# Fitting a nanobody to the immunity protein Imm1

How does a binder grip a surface where acidic and basic side chains lie among exposed aromatic rings? Its charges need partners, and its nonpolar groups need something to lean against. That is the problem posed by this site on Imm1 from Saccharothrix, whose sequence here may cover only one domain.

Target: MTATEHPSLWGEQTGQVTVDVTAYATPEDLTRLLLAANPATGAGVGRAWLLRAGVEDDLPTLAVGMRGEVGALEWIDHAGGGRFVPVDGLNPDWAEYFLWGGIDQGMPPRAELPVQRVLEAVSEFVRTGRRPTSVDWVPETA

Starting nanobody: DVQLQESGGGLVQAGGSLRLSCAASGSISSMRIVGWWRQAPGKEREFVARIRRDGGTKLADSVKGRFTISIDSAENTLALQMNRLKPEDTAVYYCFALDGPLYWGQGTQVTVSS

The predicted pose of the binder on its target:
């Protein structure tokens, strides 16, 4: 069995740490929830989600953060393709983001973009299930 | 898919020490974050410690100065050294790893007797 079948330790009722985007009828259904969960500007830490286009273990992950006027994106190709961040990302150092239940996700350098660009990328991912083309991606420095 | 297996739990007297280990089927040192959470009977789960891929560590205030988290890259294990244990540290300790997917171990019981 995969790790996704372990009981949630964090009070999750629906698997909110990992979000299957194919369960949403429209991109707006998901982006509305992200906006509602967006911390107030100036909170200093963000909230994060792990988006996937299905339930298979080796599917790529779009890690998404919301932190007021900025958010964050990282593309993770678990089948050996590596990790990618926006070429024009704003943060020089790791930024603090927490998953549901307080798990310290963190977002690497260059992951942060203005929040509206983050939402645009999420909308594209919901529609296509593929790495968003609205972002120019580069490999994350090891 | 990464599988995690905790070991090293047990019964110990207050003031004693235990070392927990977490073995992984994938590379622990390359994970975005690896760490430990715990759940005491009748309480909500709480964060204990984690290491980020850049080497940055964080410990809960309740364990700072007593617990140390580390990775043994040669053995591909995550460790939690727990010193000066108190009855309040009694809990099931869970190893976790985050890389996109979130992986959990099955937990190991630590019991600290007064």
């Amino acid at each position: 069995m995969t790790a996704t079948e372990h009981p949630s330790l964090w009070g999750e009722q629906t698997g909110q740490v990992t979000v299957d985007v194919t369960a949403y009828a429209t991109p707006e259904d998901l982006t509305r929830l992200l906006l509602a969960a967006n911390p107030a500007t100036g909170a200093g830490v963000g909230r994060a989600w792990l988006l996937r286009a299905g339930v298979e273990d080796d599917l790529p992950t779009l890690a998404v953060g919301m932190r007021g006027e900025v958010g964050a994106l990282e593309w993770i190709d678990h089948a050996g393709g590596g990790r990618f961040v926006p070429v024009d990302g704003l943060n020089p150092d790791w930024a603090e983001y927490f998953l549901w239940g307080g798990i310290d996700q963190g977002m690497p350098p260059r992951a942060e973009l203005p929040v509206q660009r983050v939402l645009e990328a999420v909308s594209e991912f919901v529609r296509t299930g593929r790495r968003p083309t609205s972002v120019d991606w580069v490999p994350e420095t090891a | 898919d990464v599988q995690l297996q905790e070991s090293g739990g047990g019964l110990v007297q207050a003031g004693g020490s235990l070392r927990l280990s977490c073995a992984a089927s994938g590379s622990i040192s390359s994970m975005r974050i690896v760490g430990w959470w715990r759940q005491a009977p009748g309480k909500e789960r709480e964060f204990v410690a984690r290491i980020r891929r850049d080497g940055g560590t964080k410990l809960a205030d309740s364990v700072k100065g007593r617990f140390t988290i580390s990775i043994d890259s040669a053995e591909n294990t995550l460790a939690l050294q727990m010193n000066r244990l108190k009855p309040e540290d009694t809990a099931v300790y869970y190893c976790f790893a985050l890389d996109g997917p979130l992986y959990w171990g099955q937990g190991t019981q630590v019991t600290v007797s007064s």

Every structure and effect described here is predicted, and none comes from a binding measurement. Numbering runs sequentially along each chain, without an antibody scheme. Each candidate makes one change to the current lead, at first the starting nanobody.

## 1. L98F

The binder's L98, in the CDR3 loop, rests against target L99 and Q105. Does an aromatic ring suit this spot?

Result: The candidate comes out behind in the prediction. It yields no reliable pose, so contacts cannot tell us why.

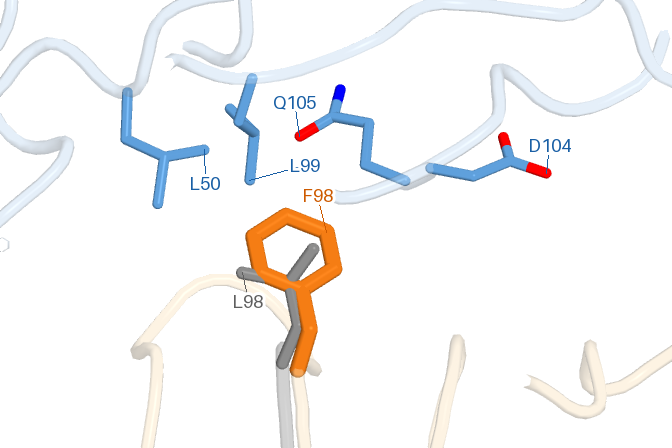
L98F near target L50, L99, D104 and Q105, with the old side chain gray, the new one orange and target residues blue. Only one of the repeated predictions is pictured each time, with dashes for its possible hydrogen bonds; the text goes by what most predictions agree on, which may be fewer bonds.

## 2. R32H

In CDR1, R32 forms a salt bridge with target E74, touches W94 and Q105, and hydrogen-bonds to the G106 backbone. What happens with a shorter, mostly neutral histidine?

Result: The change is predicted to boost binding greatly, and this becomes the current lead. H32 gives up the salt bridge but keeps the other contacts, adding hydrogen bonds to target R83 and the Q105 backbone. A compact polar ring probably fits well here, and it removes a positive charge near R83. Binder R53 now pairs with E74.

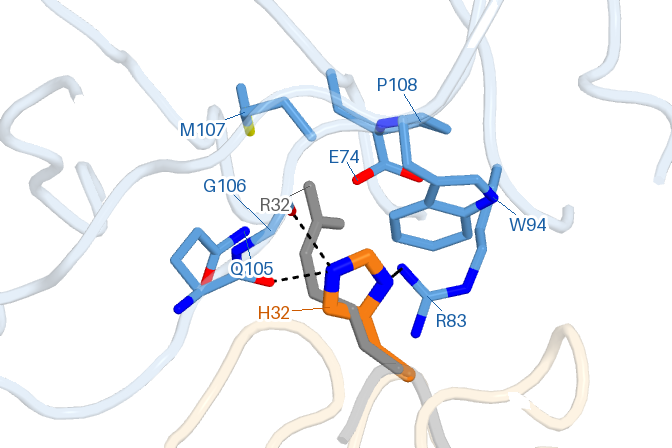
R32H among target E74, R83, W94, Q105 and G106.

## 3. R53Y

R53, in CDR2, forms salt bridges with target E74 and E140 and lies against W94 and the like-charged R83. Can tyrosine take over?

Result: The calculation strongly disfavors it. Y53 still touches R83 and W94 and hydrogen-bonds to E140, but both salt bridges vanish. A hydroxyl seems a poor substitute for a charge.

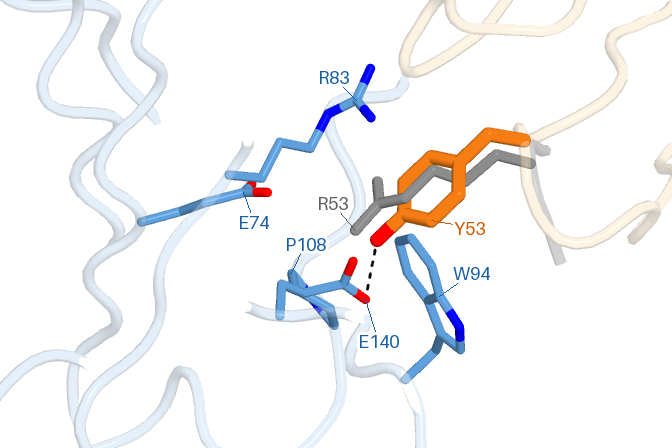
R53Y beside target E74, R83, W94 and E140.

## 4. R53S

What if the binder's R53, which reaches both target glutamates, shrinks to serine?

Result: This candidate falls far behind in the prediction. S53 only grazes target W94, apparently too short to reach the other partners.

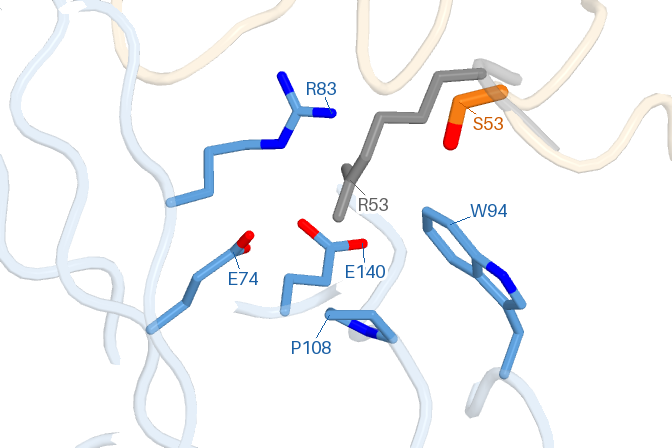
R53S with target E74, R83, W94 and E140.

## 5. R52L

The binder's R52, also in CDR2, leans on target W94 and has no salt bridge. Will nonpolar leucine serve?

Result: It underperforms badly in silico. With no trustworthy pose to inspect, the cause stays open.

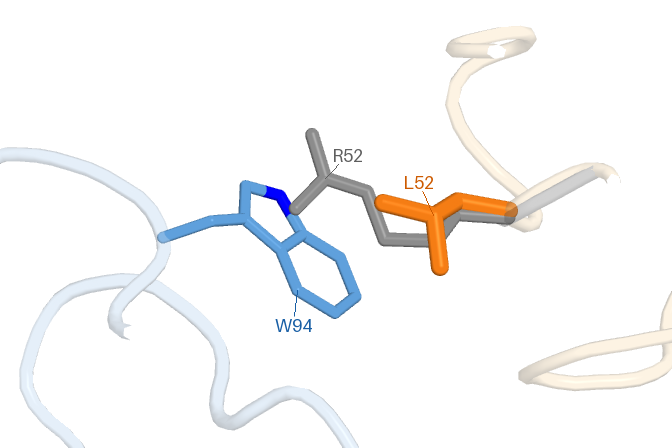
R52L near target W94, with the variant laid onto the earlier design's pose.

## 6. R53W

Besides pairing with the glutamates, binder R53 lies along target R83 and W94. How does a broad tryptophan ring fare there?

Result: The change is predicted to diminish binding sharply. The model cannot place this candidate with confidence, though tryptophan certainly lacks the charge for salt bridges.

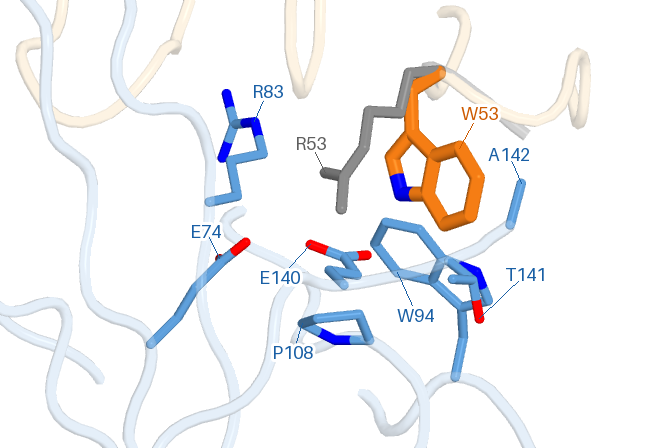
R53W laid onto the earlier design's pose, near target E74, R83, W94 and E140.

## 7. R53P

Proline restricts a loop's backbone. What does it do in place of binder R53, the partner of target E74 and E140?

Result: It is heavily disfavored by the calculation. P53 touches only W94, the nanobody shifts, and H32 loses its hydrogen bond to target R83. Lost charge and an altered loop may both contribute.

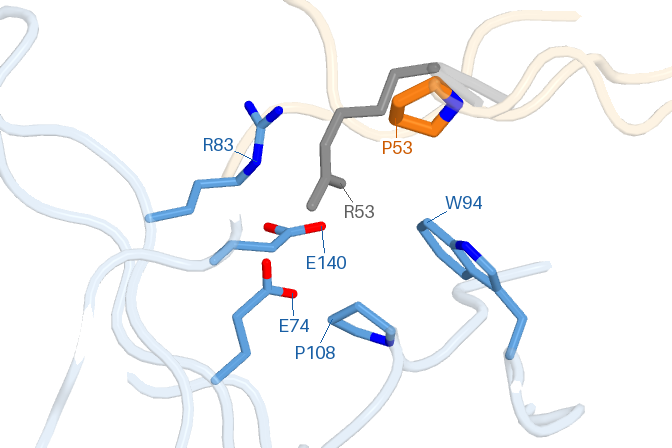
R53P alongside target E74, R83, W94 and E140.

## 8. R53K

Lysine keeps the positive charge that binder R53 offers target E74 and E140. Is that enough?

Result: Lysine comes out far behind in the prediction, with no dependable pose. Charge alone appears insufficient. Arginine's flat guanidinium group, which can stack and donate several hydrogen bonds, may be what matters.

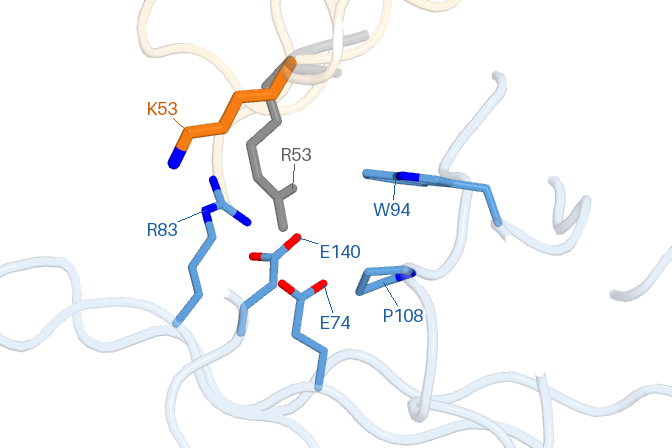
R53K near target E74, R83, W94 and E140.

## 9. D54S

D54, in CDR2, touches target W94 and hydrogen-bonds to it. Can serine do the same job?

Result: The candidate underperforms by a wide margin in silico. S54 keeps both interactions, so local contacts do not explain this. Elsewhere, binder R52 gains salt bridges with target E96 and D104, while H32 loses hold of R83.

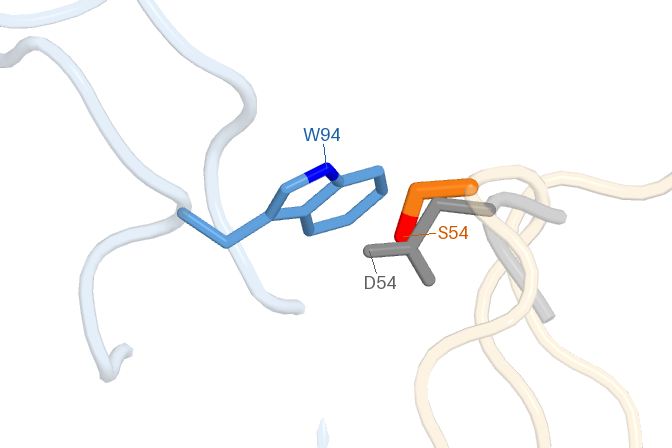
D54S next to target W94.

## 10. H32T

The binder's H32 contacts target R83, W94, Q105 and G106. What about threonine, also polar but smaller?

Result: The calculation disfavors it. T32 retains only the hydrogen bond to R83, suggesting that the ring supplies useful reach and surface.

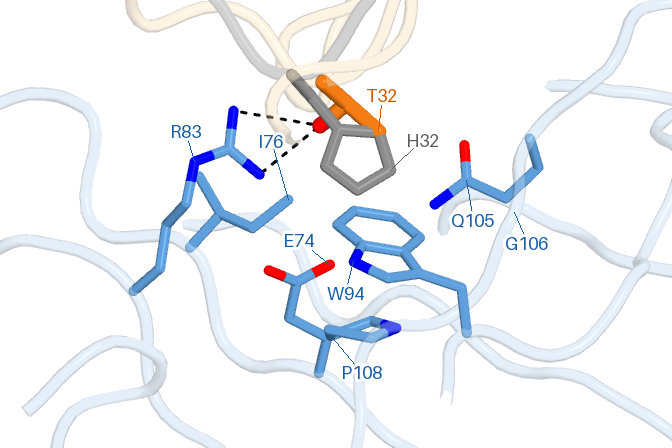
H32T among target R83, W94, Q105 and G106.

## 11. P101L

P101, in CDR3, sits against target H78. What follows if leucine replaces it?

Result: Leucine outperforms proline in silico, giving a new current lead that carries R32H and P101L. L101 lies against the target's R52, and the backbone of binder G100 gains a hydrogen bond to target T61. H32 trades its R83 contacts for another hydrogen bond to Q105. Leucine's reach and a freer backbone plausibly let the loop settle.

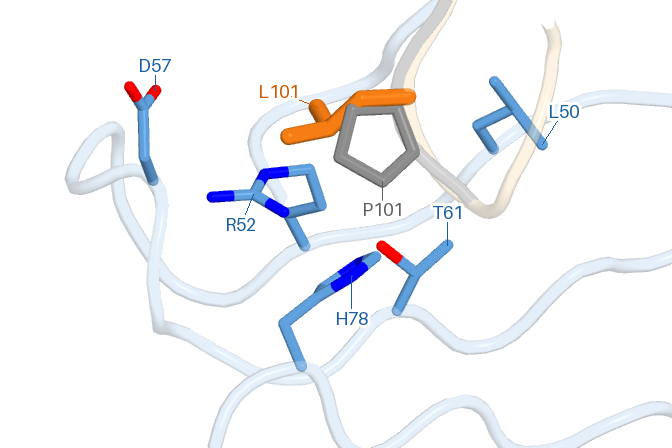
P101L near target L50, R52, D57, T61 and H78.

## 12. S30R

S30, in CDR1, hydrogen-bonds to target R83 through its backbone. Does a long, charged side chain matter here?

Result: The prediction is about level, and the current lead stays. R30 makes the same backbone bond, which presumably cares little about the side chain.

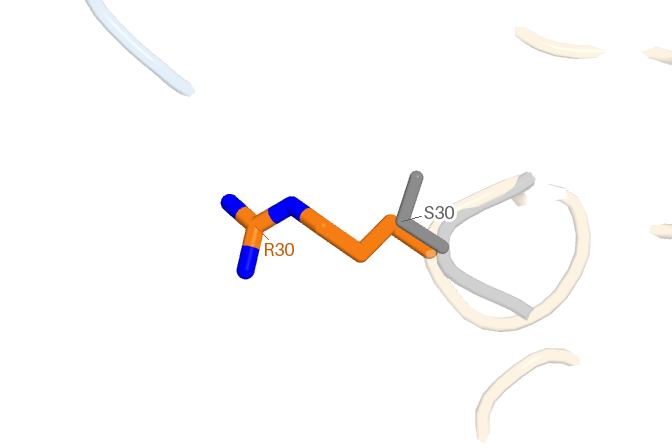
S30R, with no target residue close enough to be drawn.

## 13. I33R

I33, in CDR1, nestles against target D104 and Q105. How does arginine fare beside that aspartate?

Result: A large loss of binding is predicted. R33 gains a salt bridge with D104 and a hydrogen bond to the Q105 backbone, but loses the snug contact with Q105. Binder R50 already pairs with D104, so another positive charge may crowd the spot.

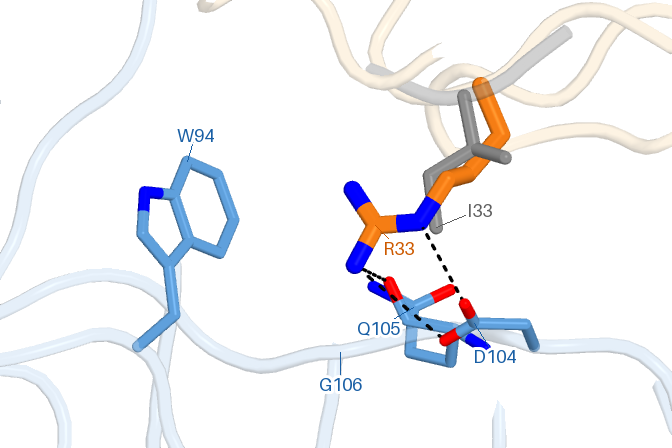
I33R beside target W94, D104, Q105 and G106.

## 14. R52M

Methionine is long and flexible, but uncharged. Can it replace binder R52 against target W94?

Result: It comes out behind in the prediction. M52 still touches W94, but H32 loses its contacts with target Q105. Since leucine also fell short, arginine's charged tip may help, perhaps through attraction to the tryptophan ring.

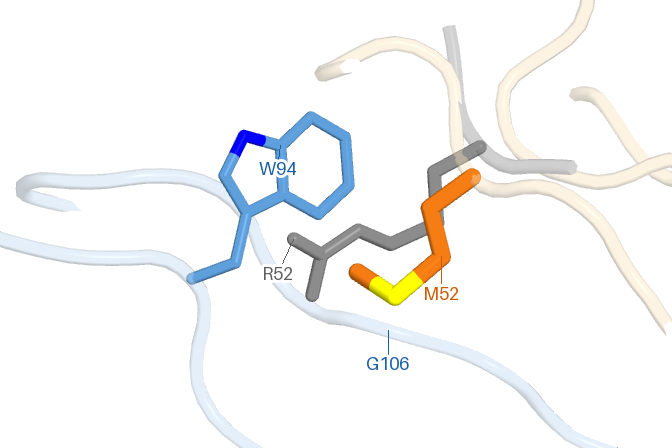
R52M with target W94 and G106.

## 15. H32L

The binder's H32 now touches target W94 and Q105 and hydrogen-bonds to Q105 and G106. Will similarly sized leucine do?

Result: The change is predicted to diminish binding. L32 keeps the packing and loses the hydrogen bonds. Taken with threonine, this suggests that the position needs both.

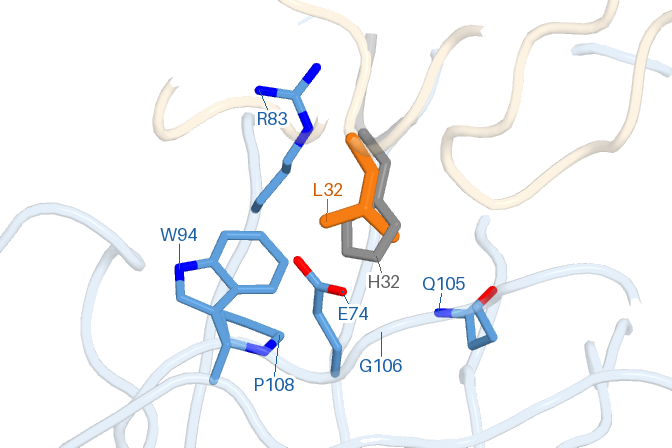
H32L among target R83, W94, Q105 and G106.

## 16. R53Q

In the current lead, binder R53 pairs with target E140 and lies along R83 and W94. What about neutral, polar glutamine?

Result: Glutamine underperforms in silico. Q53 keeps only a hydrogen bond to R83, while H32 turns from target Q105 toward E74 and E140. Again, arginine's combination of charge and shape seems hard to replace.

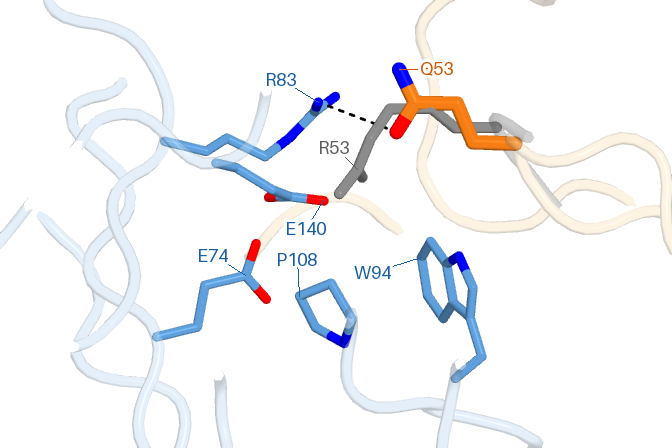
R53Q near target E74, R83, W94 and E140.

## 17. L98F

Binder L98 still rests against target L99 and Q105. How does phenylalanine fare with H32 and L101 present?

Result: The calculation strongly disfavors it. F98 adds contact with target L50, but the pose moves and hydrogen bonds from binder H32, D54 and G100 are lost. The ring is probably too bulky, which would also fit its earlier showing.

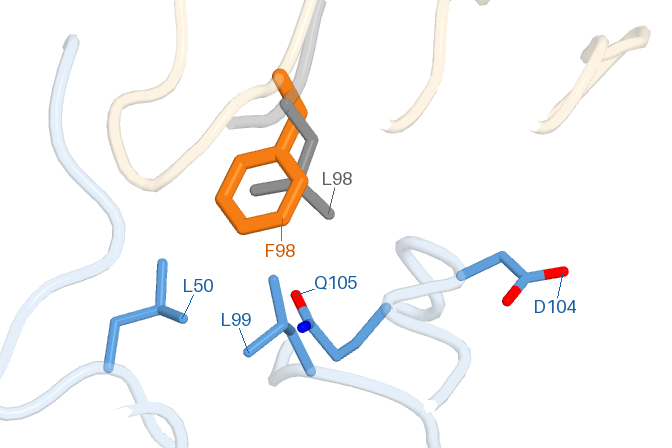
L98F with target L50, L99, D104 and Q105.

## What does this target want?

The best design carries R32H and P101L. It comes out far ahead of the starting nanobody in the prediction, with a confidently modelled interface.

Final nanobody: DVQLQESGGGLVQAGGSLRLSCAASGSISSMHIVGWWRQAPGKEREFVARIRRDGGTKLADSVKGRFTISIDSAENTLALQMNRLKPEDTAVYYCFALDGLLYWGQGTQVTVSS

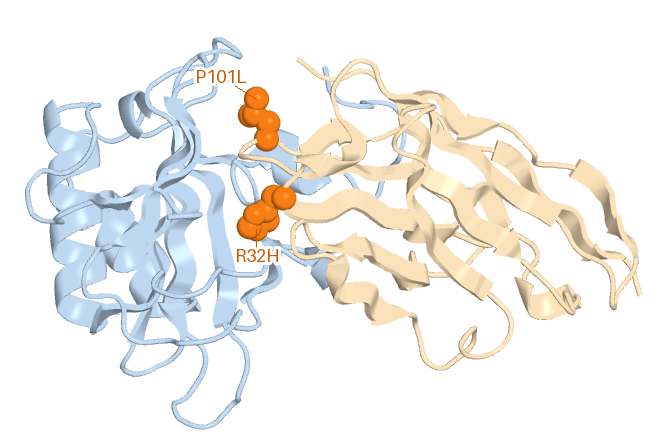
The final complex, with the target pale blue, the binder pale orange and the side chains that differ from the start as orange spheres.

Around target W94, the predictions favor a close-set group of binder residues: histidine at 32 to pack and to hydrogen-bond with Q105 and G106, arginine at 52, aspartate at 54, and arginine at 53 to reach E140. They prefer aliphatic side chains at 33 and 98, against target Q105, and leucine over proline at 101, against target R52. Position 30 contributes through its backbone and tolerates arginine.

The model also uses salt bridges from binder R50 to target D104 and from binder D99 to target R83, along with framework contacts from W37 and W104 to target I103, though no candidate tests these.

The predictions argue against replacing binder R53, even with lysine, and against nonpolar residues at 52, serine at 54, arginine at 33 and phenylalanine at 98. An added salt bridge or a larger contact surface is no assurance of better predicted binding, especially when neighboring contacts give way.